The target is a bacterial polymerase beta nucleotidyltransferase domain-containing protein: MASIDDRERIEEIVKAFGKLIKEKIRVRHLYLYGSYAKGTHSPESDIDVAVVADNFSGDPIEDTMLLMKLRRKIDYRIEPHPFKTEEFNLSNPLAKEIITTGKEIY

The starting design is a 66-residue minibinder: DDDDDDDYEDEIIRRIFKQYFPIREELVKEARKAGASAKEILLFRRVFWKIIMRILRGIEQELEKQ

Folding the sequences together gives this model.
């Protein structure tokens, strides 16, 4: 019971984060990955979220800082990872892991 | 007001990020010299990312108390 409620609550947190991001940039995909997607999480686990969008600058500092500003309005446990759409594919090892083991929330 | 506080917080966070990336690349080079595989390097980058994100979260939360 508690684990099912936690998963649903985490997905709602990620959806709220995605809704806030879509007010700022054009999001193509939103993935939950890491321990919450695998079911190996603890209450203190990061909520790993991949944000795939066309209009990220490509500067990892600025793109991550944008998402950090938005996540703190929702939940500080969110660990955002920005991807430009062209780099989010099976040739990118991290993106491949996210696509194959994560859950698309969008 | 709130924008001024955000600009100050942003500058602190940006400076930390700017220091992080060169340090990470230096440590990755050392790991490769020590024989780390491509898989181990990917894991290493992910671990360092988690560390810096946890540090920045703590700084954000401390700055929000003010």
């Amino acid at each position: 019971m508690a684990s099912i409620d936690d998963r649903e609550r985490i997905e709602e947190i990620v959806k709220a984060f995605g809704k806030l991001i879509k007010e700022k940039i054009r999001v193509r995909h939103l993935y939950l990955y890491g321990s919450y997607a695998k079911g190996t999480h603890s209450p203190e686990s990061d909520i790993d979220v991949a944000v795939v969008a066309d209009n990220f600058s490509g500067d990892p500092i600025e793109d991550t800082m944008l998402l950090m500003k938005l996540r703190r309005k929702i939940d500080y446990r969110i660990e955002p990872h920005p991807f430009k759409t062209e780099e989010f594919n099976l040739s990118n090892p991290l993106a491949k892991e996210i696509i194959t083991t994560g859950k698309e929330i969008y | 007001d709130d924008d001024d506080d955000d600009d100050y917080e942003d500058e602190i966070i940006r400076r930390i990020f700017k220091q992080y990336f060169p340090i990470r690349e230096e440590l990755v080079k050392e790991a490769r010299k020590a024989g780390a595989s491509a898989k181990e390097i990917l894991l290493f980058r992910r671990v360092f990312w988690k560390i810096i994100m946890r540090i920045l979260r703590g700084i954000e939360q401390e700055l929000e108390k003010q």

The site centers on a largely hydrophobic helical face of the target, made of P60, I61, T64, M65 and M68. Around it lie the target's basic K69, R71 and R72, its acidic D46, D48 and E79, and a patch at P93, L94 and E97, all approached by the binder's two helices. Every structure and binding effect here is a model's prediction, not an experimental finding. Each round edits the baseline, the best design so far, and edited positions are always the binder's.

Round 1 tries F21→Q + M53→I + E64→D. F21 rests against target P60 and I61, M53 lies among target T64, M68, E79 and P80, and E64 only grazes the site. Predicted binding is far weaker. The model cannot place the variant reliably, perhaps because polar glutamine and branched isoleucine fit these nonpolar contacts poorly.

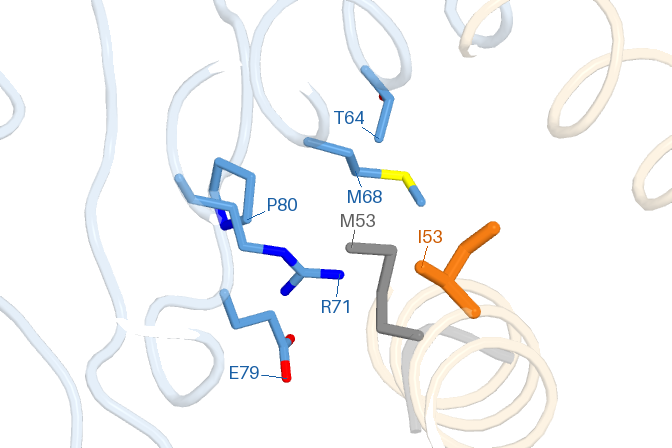
M53→I, overlaid on the earlier pose, near target T64, M68, E79 and P80, with the old side chain gray, the new one orange and target residues blue. Here and below, any dashes link polar atoms that lie close in one sampled model; a bond that most other predictions lack is treated as absent in the text.

Round 2 is R14→K + L56→V + E60→W. R14 meets target E62 and M65, L56 touches target M68, and E60 forms salt bridges with target R71 and R72. The predicted effect is strongly negative, and no trustworthy pose emerges. Replacing an acid beside arginines with a bulky, neutral ring is a likely cause.

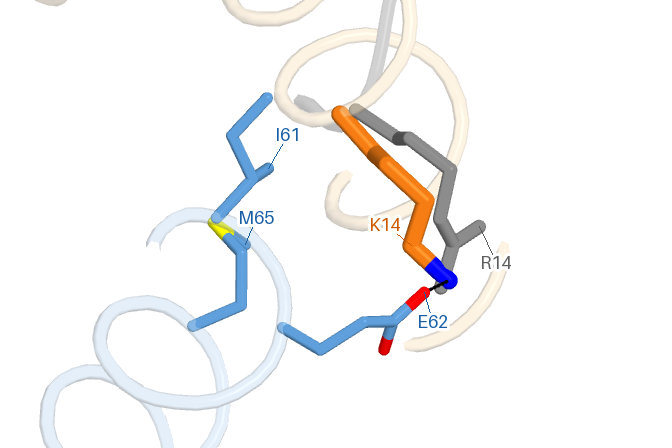
R14→K beside target I61, E62 and M65.

In round 3, F21→Y + E26→N + K65→A, only F21 starts with steady contacts, to target P60 and I61. Predicted affinity is lower. Y21 keeps only P60, and binder M53 loses target P80. The added hydroxyl may be unwelcome on this hydrophobic patch.

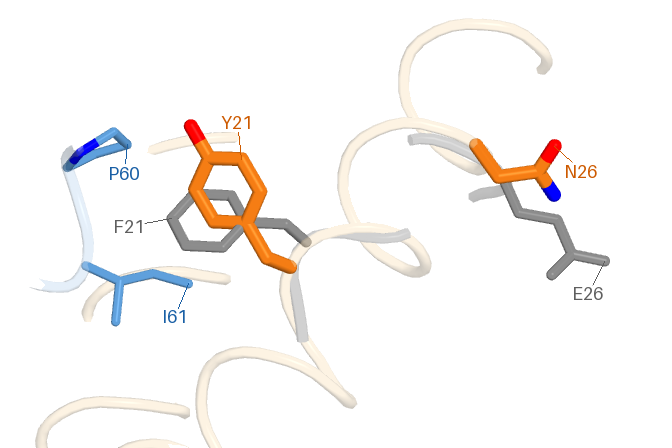
F21→Y and E26→N, with target P60 and I61.

Round 4 brings E9→P + R57→H + E60→P. E9 pairs with target R72, R57 with target D46 while leaning on Y76, and E60 with target R71 and R72. By the model, this variant is much less likely to bind, and its position is uncertain. Besides removing charges, the edits put prolines into both helices, probably distorting them.

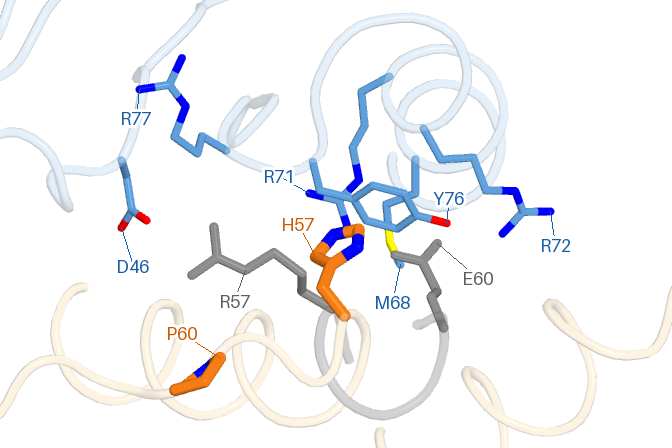
E60→P and R57→H, overlaid on the earlier pose, near target D46, R71, R72 and Y76.

Round 5 tests K50→Q + M53→A + L56→A. K50 bridges target D46, D48 and E79, while M53 and L56 cover target M68. Predicted binding is weaker. The binder shifts, Q50 hydrogen-bonds to D46 and E79, and neither alanine keeps a steady contact. Hydrogen bonds may only partly replace the charge pairing, and the alanines seem too short.

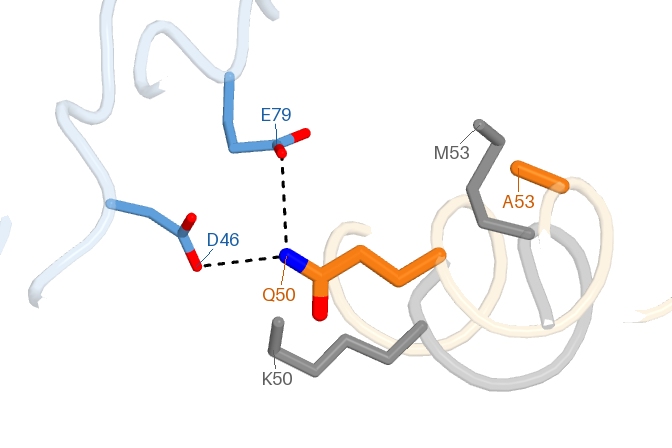
K50→Q and M53→A near target D46 and E79, with the old binder overlaid on the new pose.

Round 6 makes K50→R + L56→S + E64→V, changing the lysine in the target's acidic cluster, a leucine against target M68 and a peripheral glutamate. Predicted affinity falls sharply. In a shifted pose, R50 pairs only with target D46, S56 loses M68, and binder R46 parts from target E97. Positive charge alone may not suffice at position 50, though the serine could also be responsible.

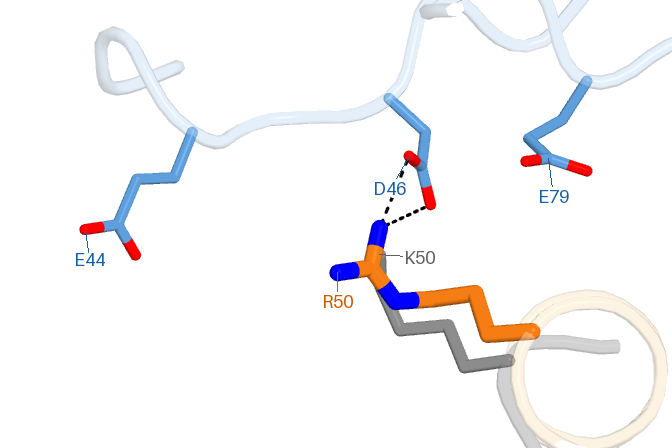
K50→R near target E44, D46 and E79, with the old binder overlaid on the new pose.

Round 7 combines W49→L + E60→N + E64→I. W49 lies against target T64 and H81, E60 pairs with target R71 and R72, and E64 is at the margin. The predicted effect is heavily negative, with no dependable pose. Losing the broad ring, the charge or both could explain it.

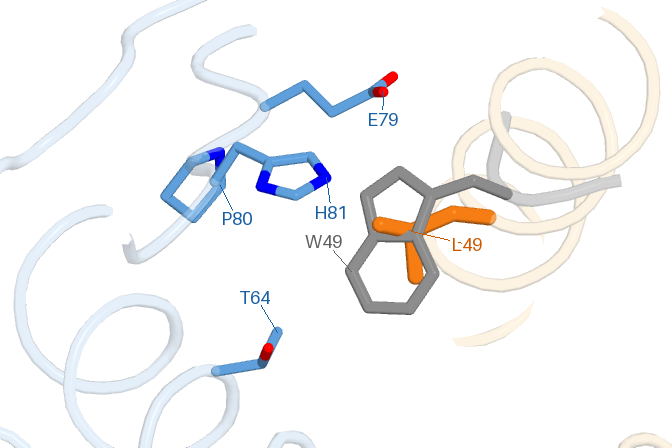
W49→L, overlaid on the earlier pose, near target T64, E79, P80 and H81.

Round 8 introduces E9→N + E40→G + L42→F. E9 pairs with target R72, E40 has no steady partner, and L42 touches target P93. Predicted binding is stronger, and this becomes the baseline. F42 reaches target L94 as well as P93, while N9 gives up the salt bridge. Binder K18 now meets target I61, and binder I13 and F17 leave target M68. The larger ring plausibly covers more nonpolar surface, but its share of the gain is not isolated.

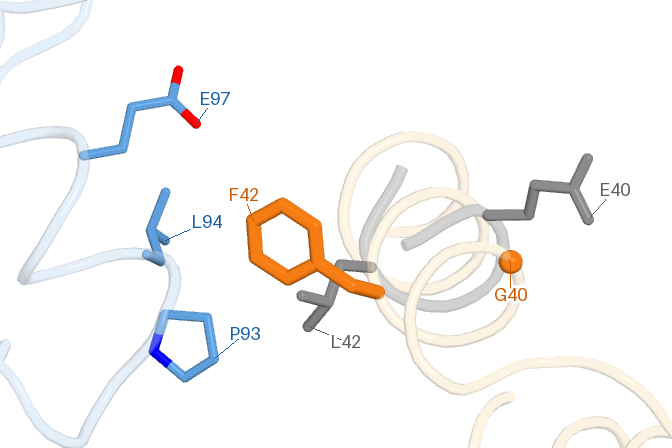
L42→F and E40→G, with target P93, L94 and E97.

Round 9 applies F17→L + K18→Q + W49→D. F17 spans target I61, T64 and M65, K18 meets target I61 and E62, and W49 covers target T64 and H81. Predicted affinity is much lower. L17 keeps its partners, but Q18 loses the E62 salt bridge and D49 merely brushes target E79. A small acid beside another acid seems a poor substitute for tryptophan.

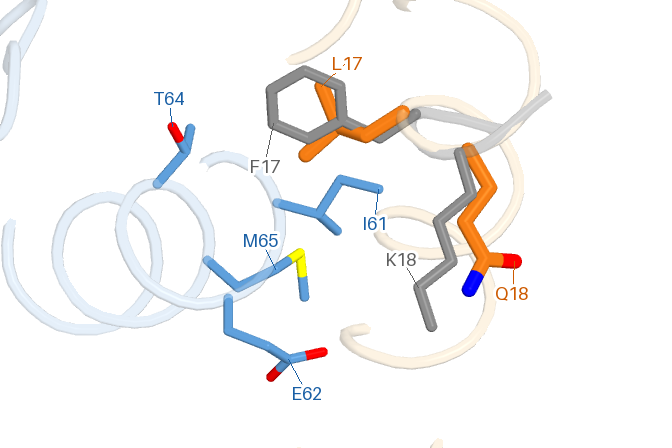
F17→L and K18→Q near target I61, E62, T64 and M65.

Round 10 is K18→S + R46→F + L56→I. K18 and R46 form salt bridges with target E62 and E97 respectively, and L56 touches target M68. Binding is predicted to be far weaker. I56 keeps M68 and F46 contacts target Y33 and L94, but both bridges are gone. The new packing apparently cannot make up for them.

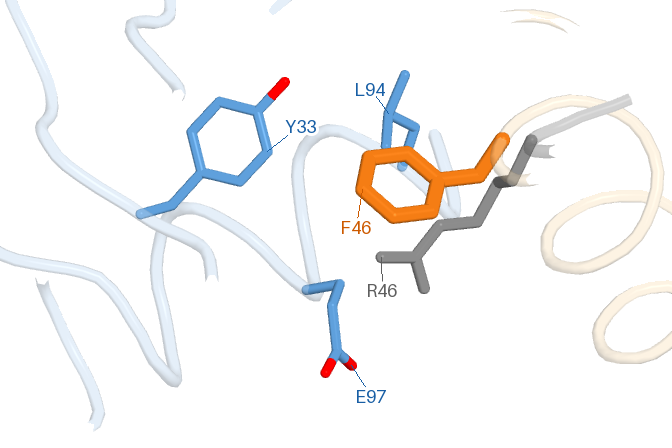
R46→F among target Y33, L94 and E97.

Round 11 tries I13→Y + R14→Y + R46→E. I13 and R14 lie against target M65, while R14 pairs with target E62 and R46 with target E97. The model finds binding much less likely and settles on no reliable arrangement. E46 would presumably repel E97, and the tyrosines may crowd M65.

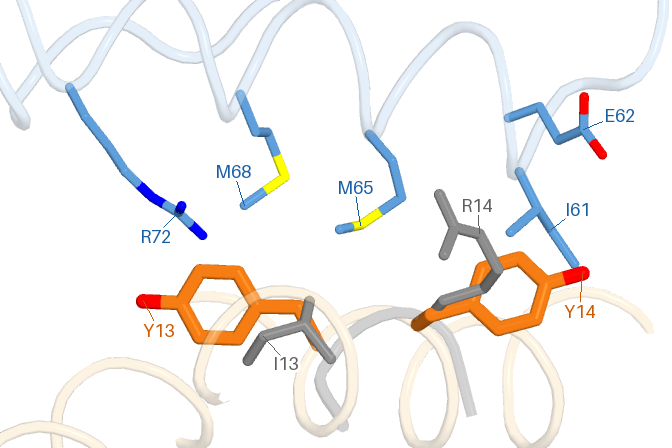
R14→Y and I13→Y near target E62, M65 and M68.

In round 12, F17→Y + F21→A + E64→K alters both phenylalanines on target I61 and a glutamate that skims target R72. The predicted effect is large and negative, leaving the pose unresolved. A hydroxyl at 17 and a missing ring at 21 probably weaken the hydrophobic core of the interface.

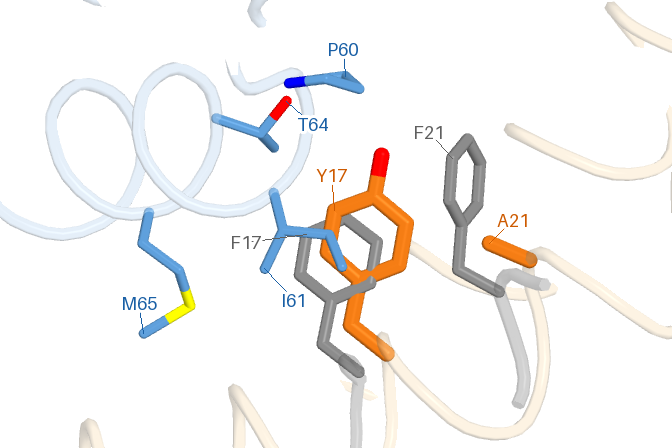
F17→Y and F21→A near target P60, I61, T64 and M65.

Round 13 tests F17→H + K50→A + Q61→E. F17 sits on the target's hydrophobic face, K50 in its acidic cluster and Q61 against its Y76. Predicted affinity drops steeply. There is no credible pose to inspect, but histidine is more polar than phenylalanine, and alanine cannot pair with acids.

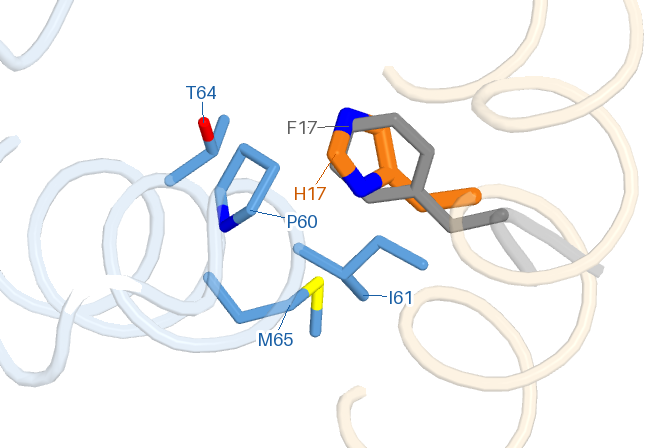
F17→H near target P60, I61, T64 and M65.

Round 14 makes F42→Y + R54→K + R57→A. F42 covers target P93 and L94, both arginines pair with target D46, and R57 also holds target Y76 by packing and a backbone hydrogen bond. Predicted binding is much weaker. Y42 keeps its contacts and adds a hydrogen bond to target E97, and K54 still bridges D46. A57 loses both partners, making it the likeliest cause.

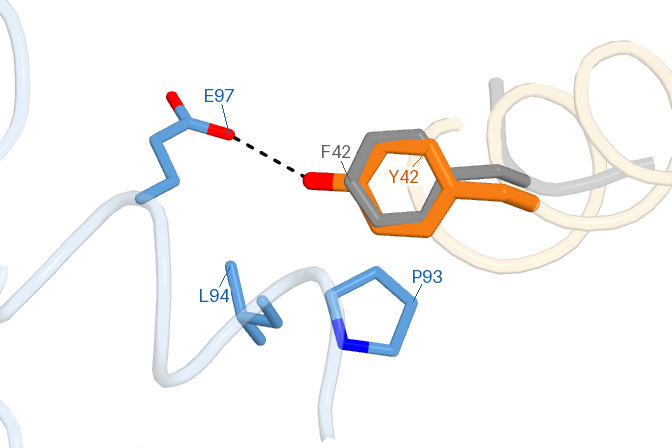
F42→Y beside target P93, L94 and E97.

Round 15 brings R46→M + K50→Y + E64→R. R46 pairs with target E97, K50 with target D46, D48 and E79, and E64 lies near target R72. By the model, binding becomes far less likely, with no well-defined complex. Removing positive charges that face the target's acids is a reasonable explanation.

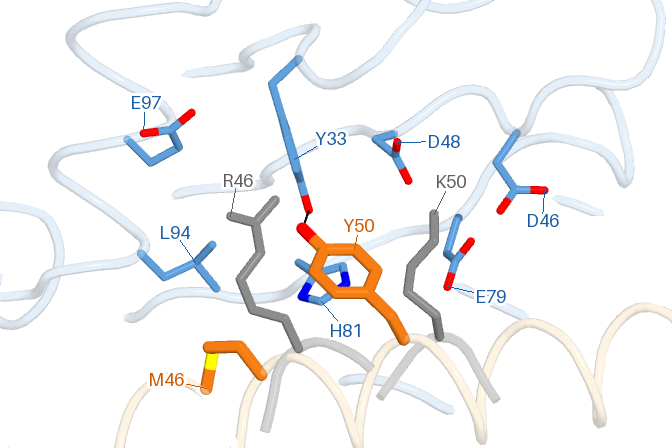
K50→Y and R46→M near target D46, D48, E79 and E97.

Round 16 combines D5→K + D10→N + R14→L. D5 has no steady contact, D10 now touches target M65 and pairs with R72, and R14 meets target M65 and E62. Predicted affinity is higher, so these edits join the baseline. N10 lies against target K69 and hydrogen-bonds to R72, L14 keeps M65, and K5 has no steady partner. Leucine may suit the nonpolar methionine, but the contacts do not clearly explain a gain that comes despite lost salt bridges.

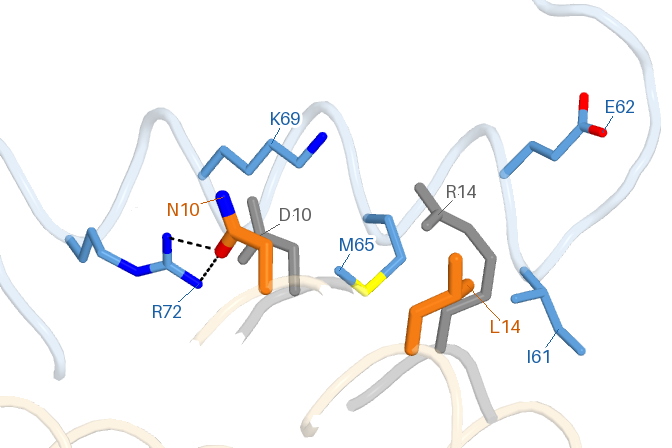
D10→N and R14→L near target E62, M65, K69 and R72.

The best design carries D5→K + E9→N + D10→N + R14→L + E40→G + L42→F. It has a confidently modelled interface and much stronger predicted binding than the start: DDDDKDDYNNEIILRIFKQYFPIREELVKEARKAGASAKGIFLFRRVFWKIIMRILRGIEQELEKQ

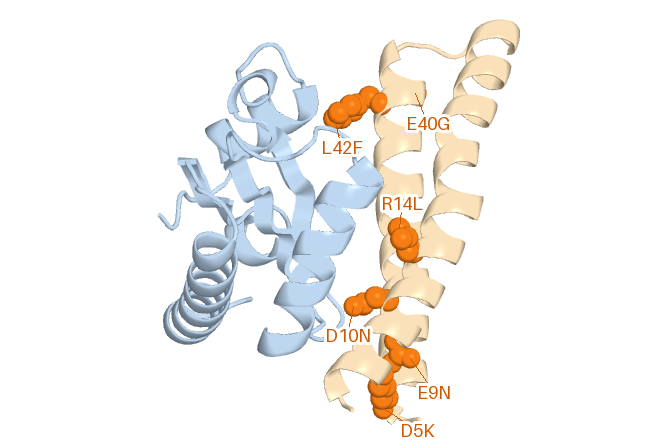
The final complex, with the target pale blue, the binder pale orange and side chains that differ from the start as orange spheres.

Because edits always came in groups, preferences at single positions remain inferences. The predictions favor hydrophobic cover for the target's P60, I61, T64, M65 and M68, supplied by binder I13, L14, F17, F21, M53 and L56. They also favor broad rings at the flanks, with binder W49 against target T64 and H81, and binder F42 against target P93 and L94.

Around this core, they favor matched charges: binder K50 in the target's D46, D48 and E79 cluster, binder R54 and R57 at target D46, binder R46 at target E97, and binder E60 at target R71 and R72. The salt bridges from binder positions 9, 10 and 14 appear dispensable. They disfavor smaller or more polar replacements for the core side chains, prolines within the helices, and removing or reversing the charges at binder positions 46, 50, 57 and 60.